# Nanobody variants against a Streptomyces winged helix-turn-helix regulator

The target is a winged helix-turn-helix transcriptional regulator from Streptomyces.

Target sequence: MPERCPDPHTPRAPYMRVLDALTADIRAGKFAQGERIPSEAELCERHKVARETARRAVRVLRERGLVVTEWGKGTFVAGPAERGEDEHQDE

Starting nanobody, numbered sequentially along the chain: EVQLVESGGGLVQPGGSLRLSCAASGRTSDIDQMAWYRQAPGKGRELVAGITYDGITKYADSVKGRFTISRDNAKNTLYLQMNSLRPEDTAVYYCVALDFEPGGRSPTDQVGSSYWGQGTLVTVSS

Here is the predicted structure of the unmutated complex.
Amino acid sequence: MPERCPDPHTPRAPYMRVLDALTADIRAGKFAQGERIPSEAELCERHKVARETARRAVRVLRERGLVVTEWGKGTFVAGPAERGEDEHQDE
Amino acid sequence: EVQLVESGGGLVQPGGSLRLSCAASGRTSDIDQMAWYRQAPGKGRELVAGITYDGITKYADSVKGRFTISRDNAKNTLYLQMNSLRPEDTAVYYCVALDFEPGGRSPTDQVGSSYWGQGTLVTVSS
């Protein structure tokens, strides 16, 4: 008869692994405020997840205010300088 | 692998409107960021507007408030609504799709990973 309690090694949802890893890195200061986090492609390679999975993790980070995304530039750790400034950048 | 077909260009008077469309086909699941670029005679290409899969937009200052980029991910179609057109908007407009999210690099740094349409001419003249 199988156990009633979850195995302590029950896999986490793939996007939650990526989300939790990035959240921990940001809170520990591995990425400074205003510093770019890994791209979705890099996250896919590191965590062995599909692109939509990495995309979902980054979307949740953005919804939580931990990162900001700028078209053509990437995704960056949010900080005080980012909350009140608009800069036009063509790159 | 990805083909982009633009439509909607033409001749319009100043103050007029046009709506450009770009239909994507092929391996469209690889597309992340899309954009409209334009090239006026004798000038280089410039970004007009960009949009991510999740709908985050960027506009050139010269078109803010007049142009609206949008995309329909279910139809794999990119749009540019152009209102209050001016003679300086005269250019060939290109649809661009990227199958690689920029890792802190501009879309032009991703040329080998980008797909371009044939261009559609927009002429704004009285």

Every structure and outcome here comes from a computed prediction of the interface, and no affinity has been measured.

## 1. Positions 33 and 51

The starting nanobody is the reference, and this design puts tyrosine in place of its Gln33 and serine in place of Ile51. Gln33, in CDR1, rests against target Trp71 and hydrogen-bonds to it and to the Gly72 backbone. Ile51, in CDR2, only grazes Trp71.

The variant shows a predicted loss of affinity. No reliable binding pose emerges, possibly because a ring at 33 crowds the target's tryptophan.

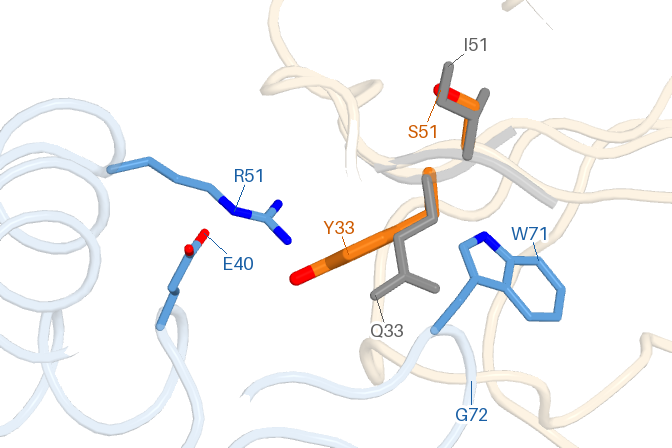
Tyrosine in place of Gln33 and serine in place of Ile51, overlaid on the reference pose near target Trp71 and Gly72, with old side chains gray, new ones orange and target residues blue. In every panel, a dashed line is a polar contact in that particular model; only those that persist from model to model count as bonds in the text.

## 2. Positions 50 and 56

CDR2 takes lysine in place of Gly50 and tryptophan in place of Ile56. Gly50 brushes target Trp71, while Ile56 lies against target Arg62 and Thr69.

If tested, this design should come out behind the reference. Its placement is uncertain. Both mutations add bulk where there may be little room.

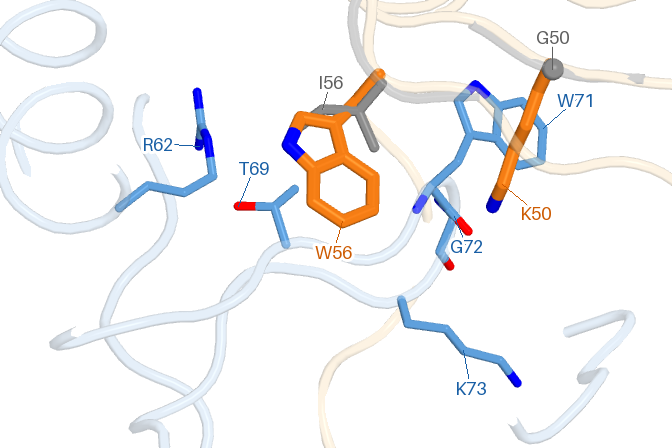
Lysine in place of Gly50 and tryptophan in place of Ile56, overlaid on the reference pose near target Arg62, Thr69 and Trp71.

## 3. Positions 59 and 104

The mutations are leucine in place of Tyr59 (CDR2) and aspartate in place of Gly104 (CDR3). Tyr59 has no lasting target contact, and Gly104 just reaches target Lys73.

Neither this design nor the reference is predicted to be the better binder, so the reference stays. Neither new residue engages the target steadily, suggesting that both positions are peripheral.

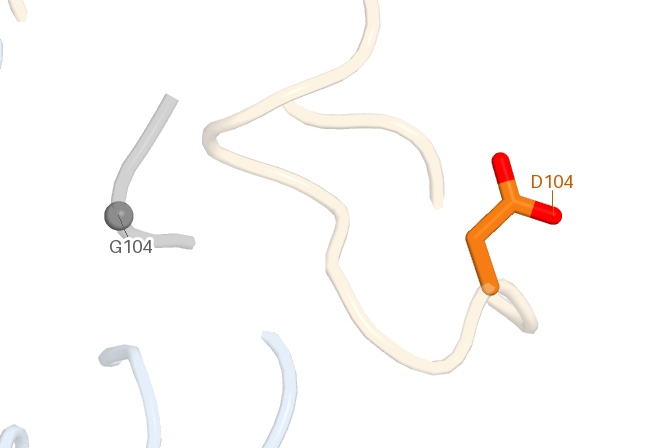
Aspartate in place of Gly104, with the reference overlaid on the new pose and no target residue close enough to draw.

## 4. Positions 53 and 100

This design has tryptophan in place of Tyr53 (CDR2) and tyrosine in place of Phe100 (CDR3). The original rings lean on target Arg55 and Ala41, respectively.

The computed verdict is reduced binding. There is no dependable pose to explain it, but keeping both positions aromatic is apparently not enough.

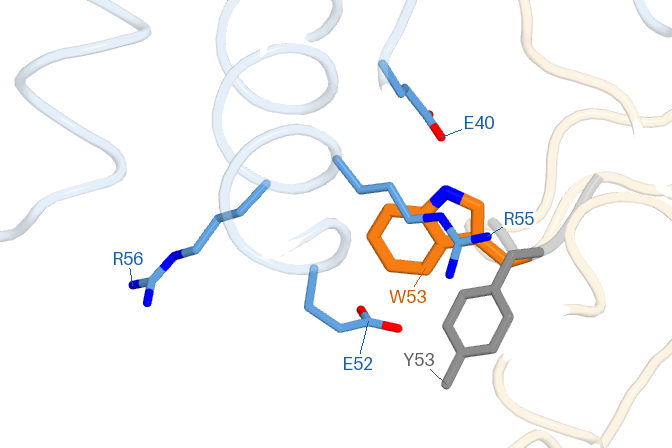
Tryptophan in place of Tyr53, near target Glu52 and Arg55.

## 5. Positions 32 and 59

Lysine goes in place of Asp32 and arginine in place of the noncontacting Tyr59. Asp32, in CDR1, forms a salt bridge with target Arg55 while sitting near the like charge of target Glu40.

Predicted affinity falls, and the new contacts cannot be assigned. Lysine might suit Glu40, but it probably meets repulsion from the target's nearby arginines.

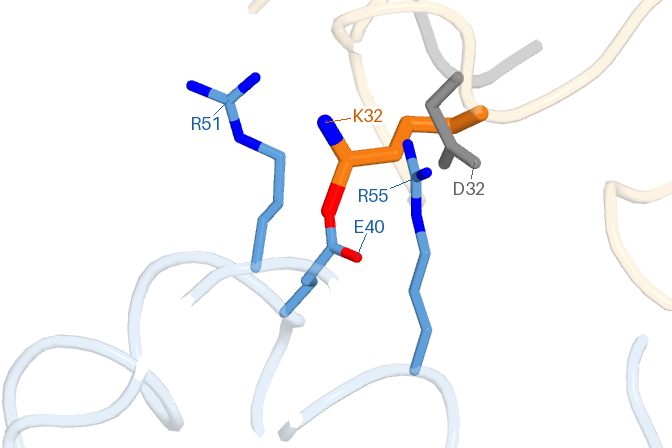
Lysine in place of Asp32, near target Glu40, Arg51 and Arg55.

## 6. Positions 33 and 35

CDR1 receives tryptophan in place of Gln33 and tyrosine in place of Ala35. Both original residues sit against target Trp71, and Gln33 also supplies hydrogen bonds.

In a test, this design would be expected to trail the reference. It finds no convincing pose. The large rings may fill the space that Trp71 needs.

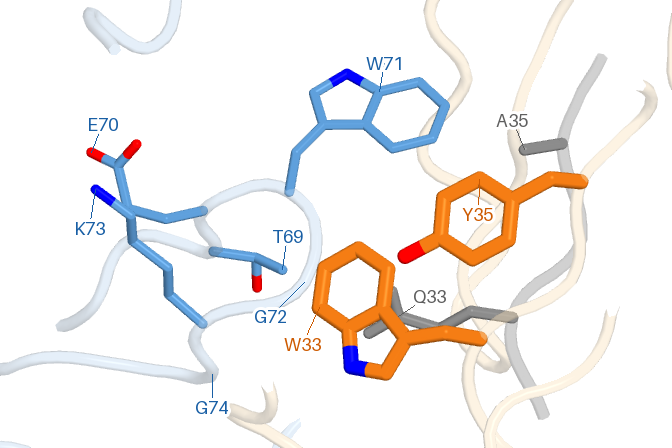
Tryptophan in place of Gln33 and tyrosine in place of Ala35, beside target Thr69 through Gly74.

## 7. Positions 32 and 99

Here asparagine stands in place of Asp32 and isoleucine in place of Asp99. Asp32 pairs with target Arg55, while Asp99, in CDR3, only skims target Arg51.

Of the two designs, the reference is the better predicted binder. The variant's pose is unresolved. Removing negative charge near these arginines is a plausible cause, though neither mutation is tested alone.

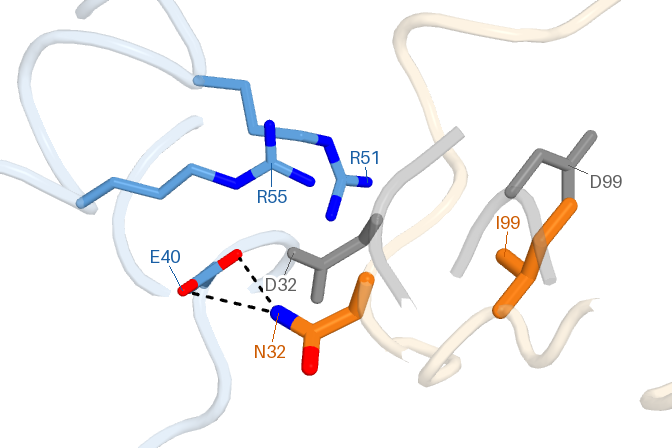
Asparagine in place of Asp32 and isoleucine in place of Asp99, near target Glu40, Arg51 and Arg55.

## 8. Positions 52 and 54

CDR2 carries tyrosine in place of both Thr52 and Asp54. Thr52 lightly meets target Trp71, and Asp54 forms salt bridges with target Arg59 and Arg62.

The verdict is weaker predicted binding, with no trustworthy pose. Tyrosine cannot replace those salt bridges, and a ring at 52 may add crowding.

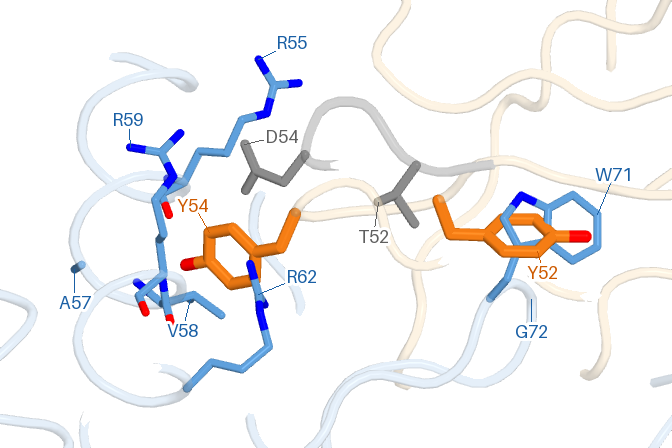
Tyrosine in place of Thr52 and Asp54, overlaid on the reference pose near target Arg59, Arg62 and Trp71.

## 9. Positions 101 and 107

CDR3 takes tyrosine in place of Glu101 and glutamate in place of Pro107. Glu101 grazes target Ser39 and Ala41, and Pro107 rests on target Trp71.

Predicted affinity is about level, and the reference stays. Neither new residue holds a steady contact, the pose shifts, and binder Asp32 loses its salt bridge to target Arg55. That bridge and the proline's contact appear dispensable in this arrangement.

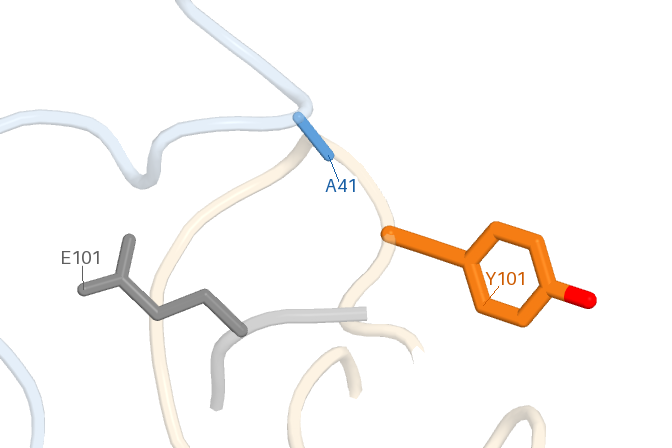
Tyrosine in place of Glu101, near target Ala41, with the reference overlaid on the new pose.

## 10. Positions 99 and 112

Isoleucine goes in place of both Asp99 and Gly112 in CDR3. Asp99 skims target Arg51, and Gly112 has no stable contact.

If tested, this design should come out ahead, and it becomes the reference. Ile112 lies against target Lys73, while Ile99 makes no steady contact. The pose shifts: the binder's Ser29 backbone hydrogen-bonds to target Arg55, Tyr53 bonds to target Glu52, and Phe100 reaches target Gly74. Binder Asp32 loses its bridge to Arg55, and Gln33 and Met34 lose their hydrogen bonds to target Trp71.

Nonpolar packing along the lysine may favor the new pose. Since design 7 also carries Ile99, its loss now points more toward position 32.

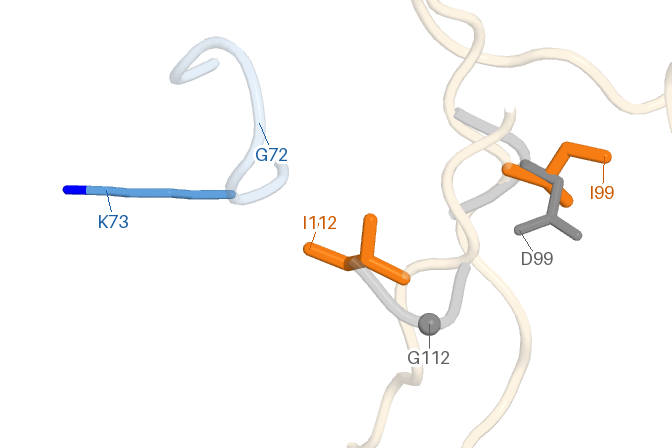
Isoleucine in place of Asp99 and Gly112, with target Gly72 and Lys73 and the reference overlaid on the new pose.

## 11. Positions 33 and 98

The mutations are arginine in place of Gln33 and isoleucine in place of Leu98 (CDR3). Both original residues press on target Trp71, and Gln33 still hydrogen-bonds to the target's Gly72 backbone.

The result is a large predicted loss of affinity, without a reliable pose. A long cation at 33 or altered branching at 98 could spoil the fit around Trp71.

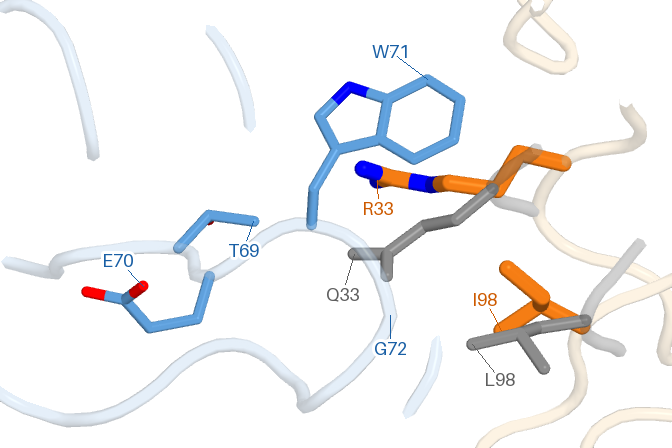
Arginine in place of Gln33 and isoleucine in place of Leu98, near target Trp71 and Gly72.

## 12. Positions 32 and 56

This design has threonine in place of Asp32 and leucine in place of Ile56. In the reference, Asp32 pairs with target Arg51, still near Glu40, and Ile56 touches target Arg62.

In a test, it should fall behind the reference. Its contacts are uncertain. As in designs 5 and 7, losing the charge at 32 may matter, although leucine could also contribute.

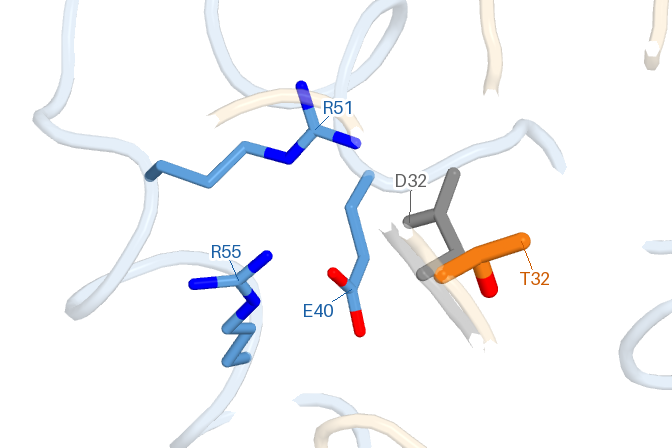
Threonine in place of Asp32, overlaid on the reference pose near target Glu40, Arg51 and Arg55.

## 13. Positions 52 and 98

Tyrosine stands in place of both Thr52, which now brushes target Thr69, and Leu98, which sits against target Trp71.

Of the two designs, the reference is predicted to bind far better. The variant cannot be placed with confidence. Extra bulk around Trp71 is again a likely obstacle.

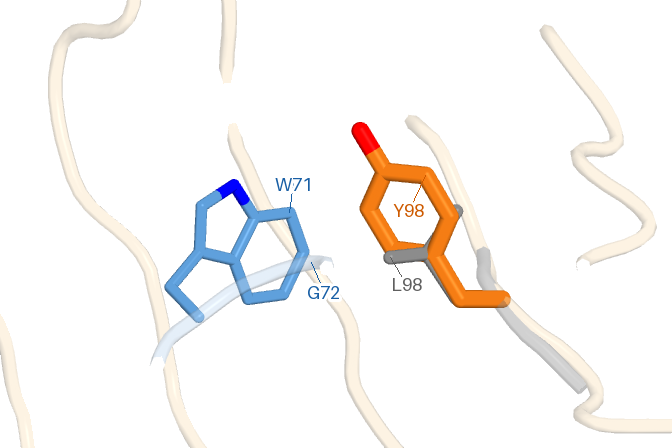
Tyrosine in place of Leu98, overlaid on the reference pose near target Trp71 and Gly72.

## 14. Positions 102 and 108

CDR3 receives valine in place of Pro102 and serine in place of Thr108. Pro102 contacts target Ala41 and Glu42, while Thr108 lies against target Phe31, Arg36, Ile37 and Pro38.

The computed verdict is improved binding, making this the reference. Val102 keeps the proline's contacts and extends along the target helix to Glu45. Ser108 only grazes target Arg36, but binder Pro107 now meets that arginine and forms a backbone hydrogen bond with it. Binder Gln110 loses its bond to the target's Lys73 backbone. Wider coverage of the helix may explain the gain, though either mutation could be responsible.

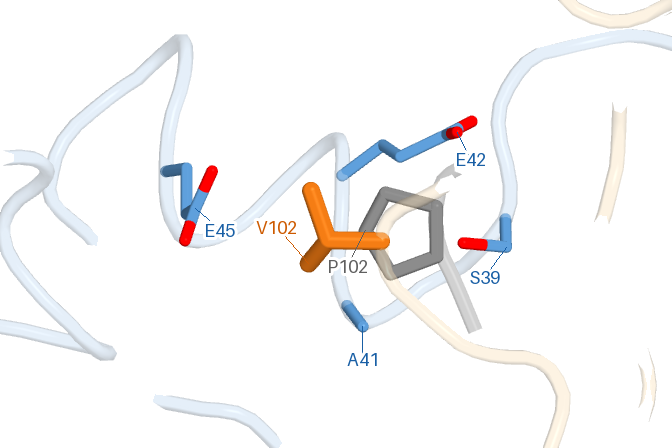
Valine in place of Pro102, near target Ala41, Glu42 and Glu45.

## 15. Positions 98 and 100

Asparagine goes in place of Leu98 and glutamine in place of Phe100. Leu98 touches target Trp71, and Phe100 covers target Gly72, Lys73 and Gly74.

Predicted affinity drops. Asn98 has no steady contact, and Gln100 trades the ring's packing for a backbone hydrogen bond to target Arg51. Binder Ile56 gains contact with target Thr69, but Asp30 loses its salt bridge to target Arg51, and Val102 leaves target Glu42. Polar amides seem poor substitutes for hydrophobic packing here.

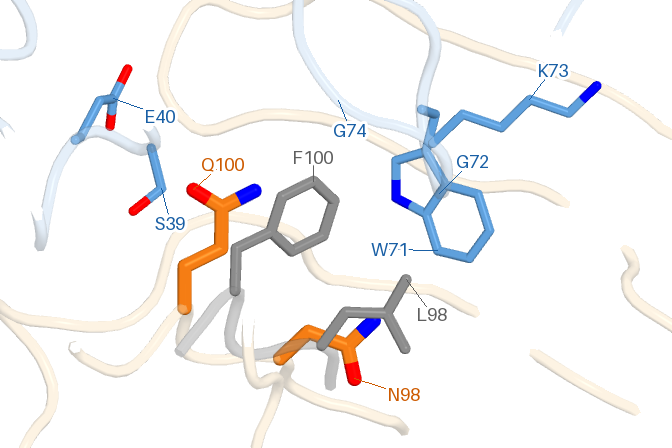
Asparagine in place of Leu98 and glutamine in place of Phe100, near target Trp71 through Gly74.

## 16. Positions 33 and 108

This design puts aspartate in place of Gln33 and threonine back in place of Ser108. Gln33 contacts target Trp71 and the Gly72 backbone, while Ser108 just reaches target Arg36.

If tested, it should come out far ahead, and it becomes the reference. Asp33 keeps the glutamine's contacts, and Thr108 has no steady partner. Binder Thr52 gains contact with target Trp71 and Ile56 with target Thr69. Gln110 regains its bond to the target's Lys73 backbone, while Pro107 lets go of target Arg36.

A shorter side chain at 33 may let the target loop seat more closely, consistent with the losses seen with tyrosine, tryptophan and arginine. No design isolates that mutation, however.

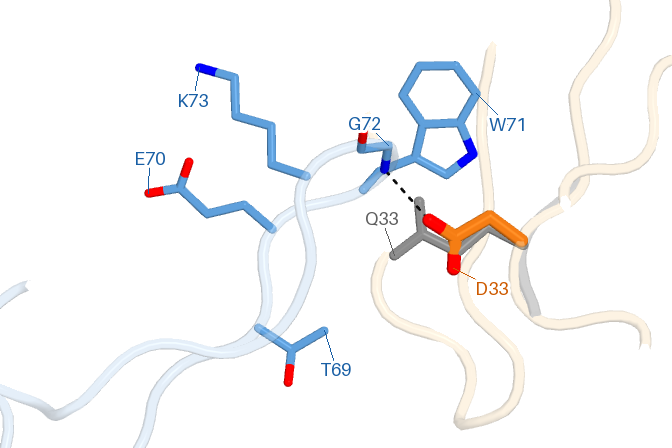
Aspartate in place of Gln33, near target Trp71, Gly72 and Lys73.

## What the predictions favor

Design 16 is the best overall and is predicted to bind far better than the start. It carries aspartate in place of Gln33, valine in place of Pro102, and isoleucine in place of Asp99 and Gly112.

Final sequence: EVQLVESGGGLVQPGGSLRLSCAASGRTSDIDDMAWYRQAPGKGRELVAGITYDGITKYADSVKGRFTISRDNAKNTLYLQMNSLRPEDTAVYYCVALIFEVGGRSPTDQVISSYWGQGTLVTVSS

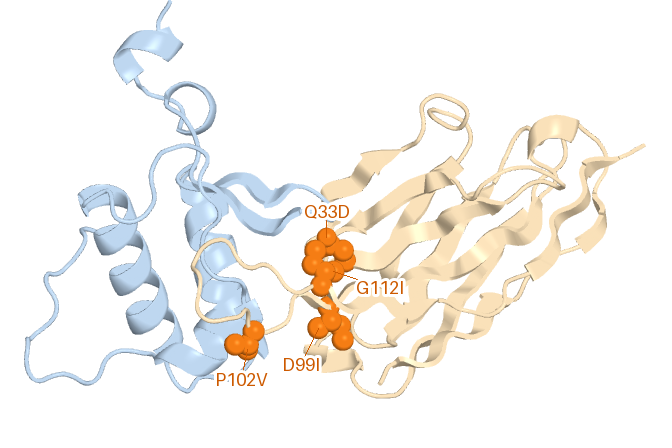
The final complex, with the target pale blue, the binder pale orange and side chains that differ from the start as orange spheres.

The predictions favor a close fit around target Trp71, supplied by binder Asp33, Ala35, Tyr37, Leu47, Thr52, Lys58 and Leu98, with a hydrogen bond from the Met34 backbone. Position 33 does best with a short side chain that can bond to the target's Gly72 backbone. Hydrophobic residues extend the interface: Phe100 over target Gly72 to Gly74, Val102 on the helix bearing target Ala41, and Ile56 against target Arg62 and Thr69. Ile99 and Ile112 are favored as a pair, though neither holds a steady contact in the final model.

The target's arginine-rich helix is best met with acids: binder Asp30 and Asp32 at the Arg51 and Arg55 end, and Asp54 at Arg59 and Arg62, with binder Tyr53 resting on Arg55.

Because the mutations come in pairs, advice on single positions remains an inference. The predictions disfavor removing the charge at binder positions 32 or 54, placing polar amides at 98 and 100, and adding bulk around Trp71 from 33, 35, 50, 52 or 98.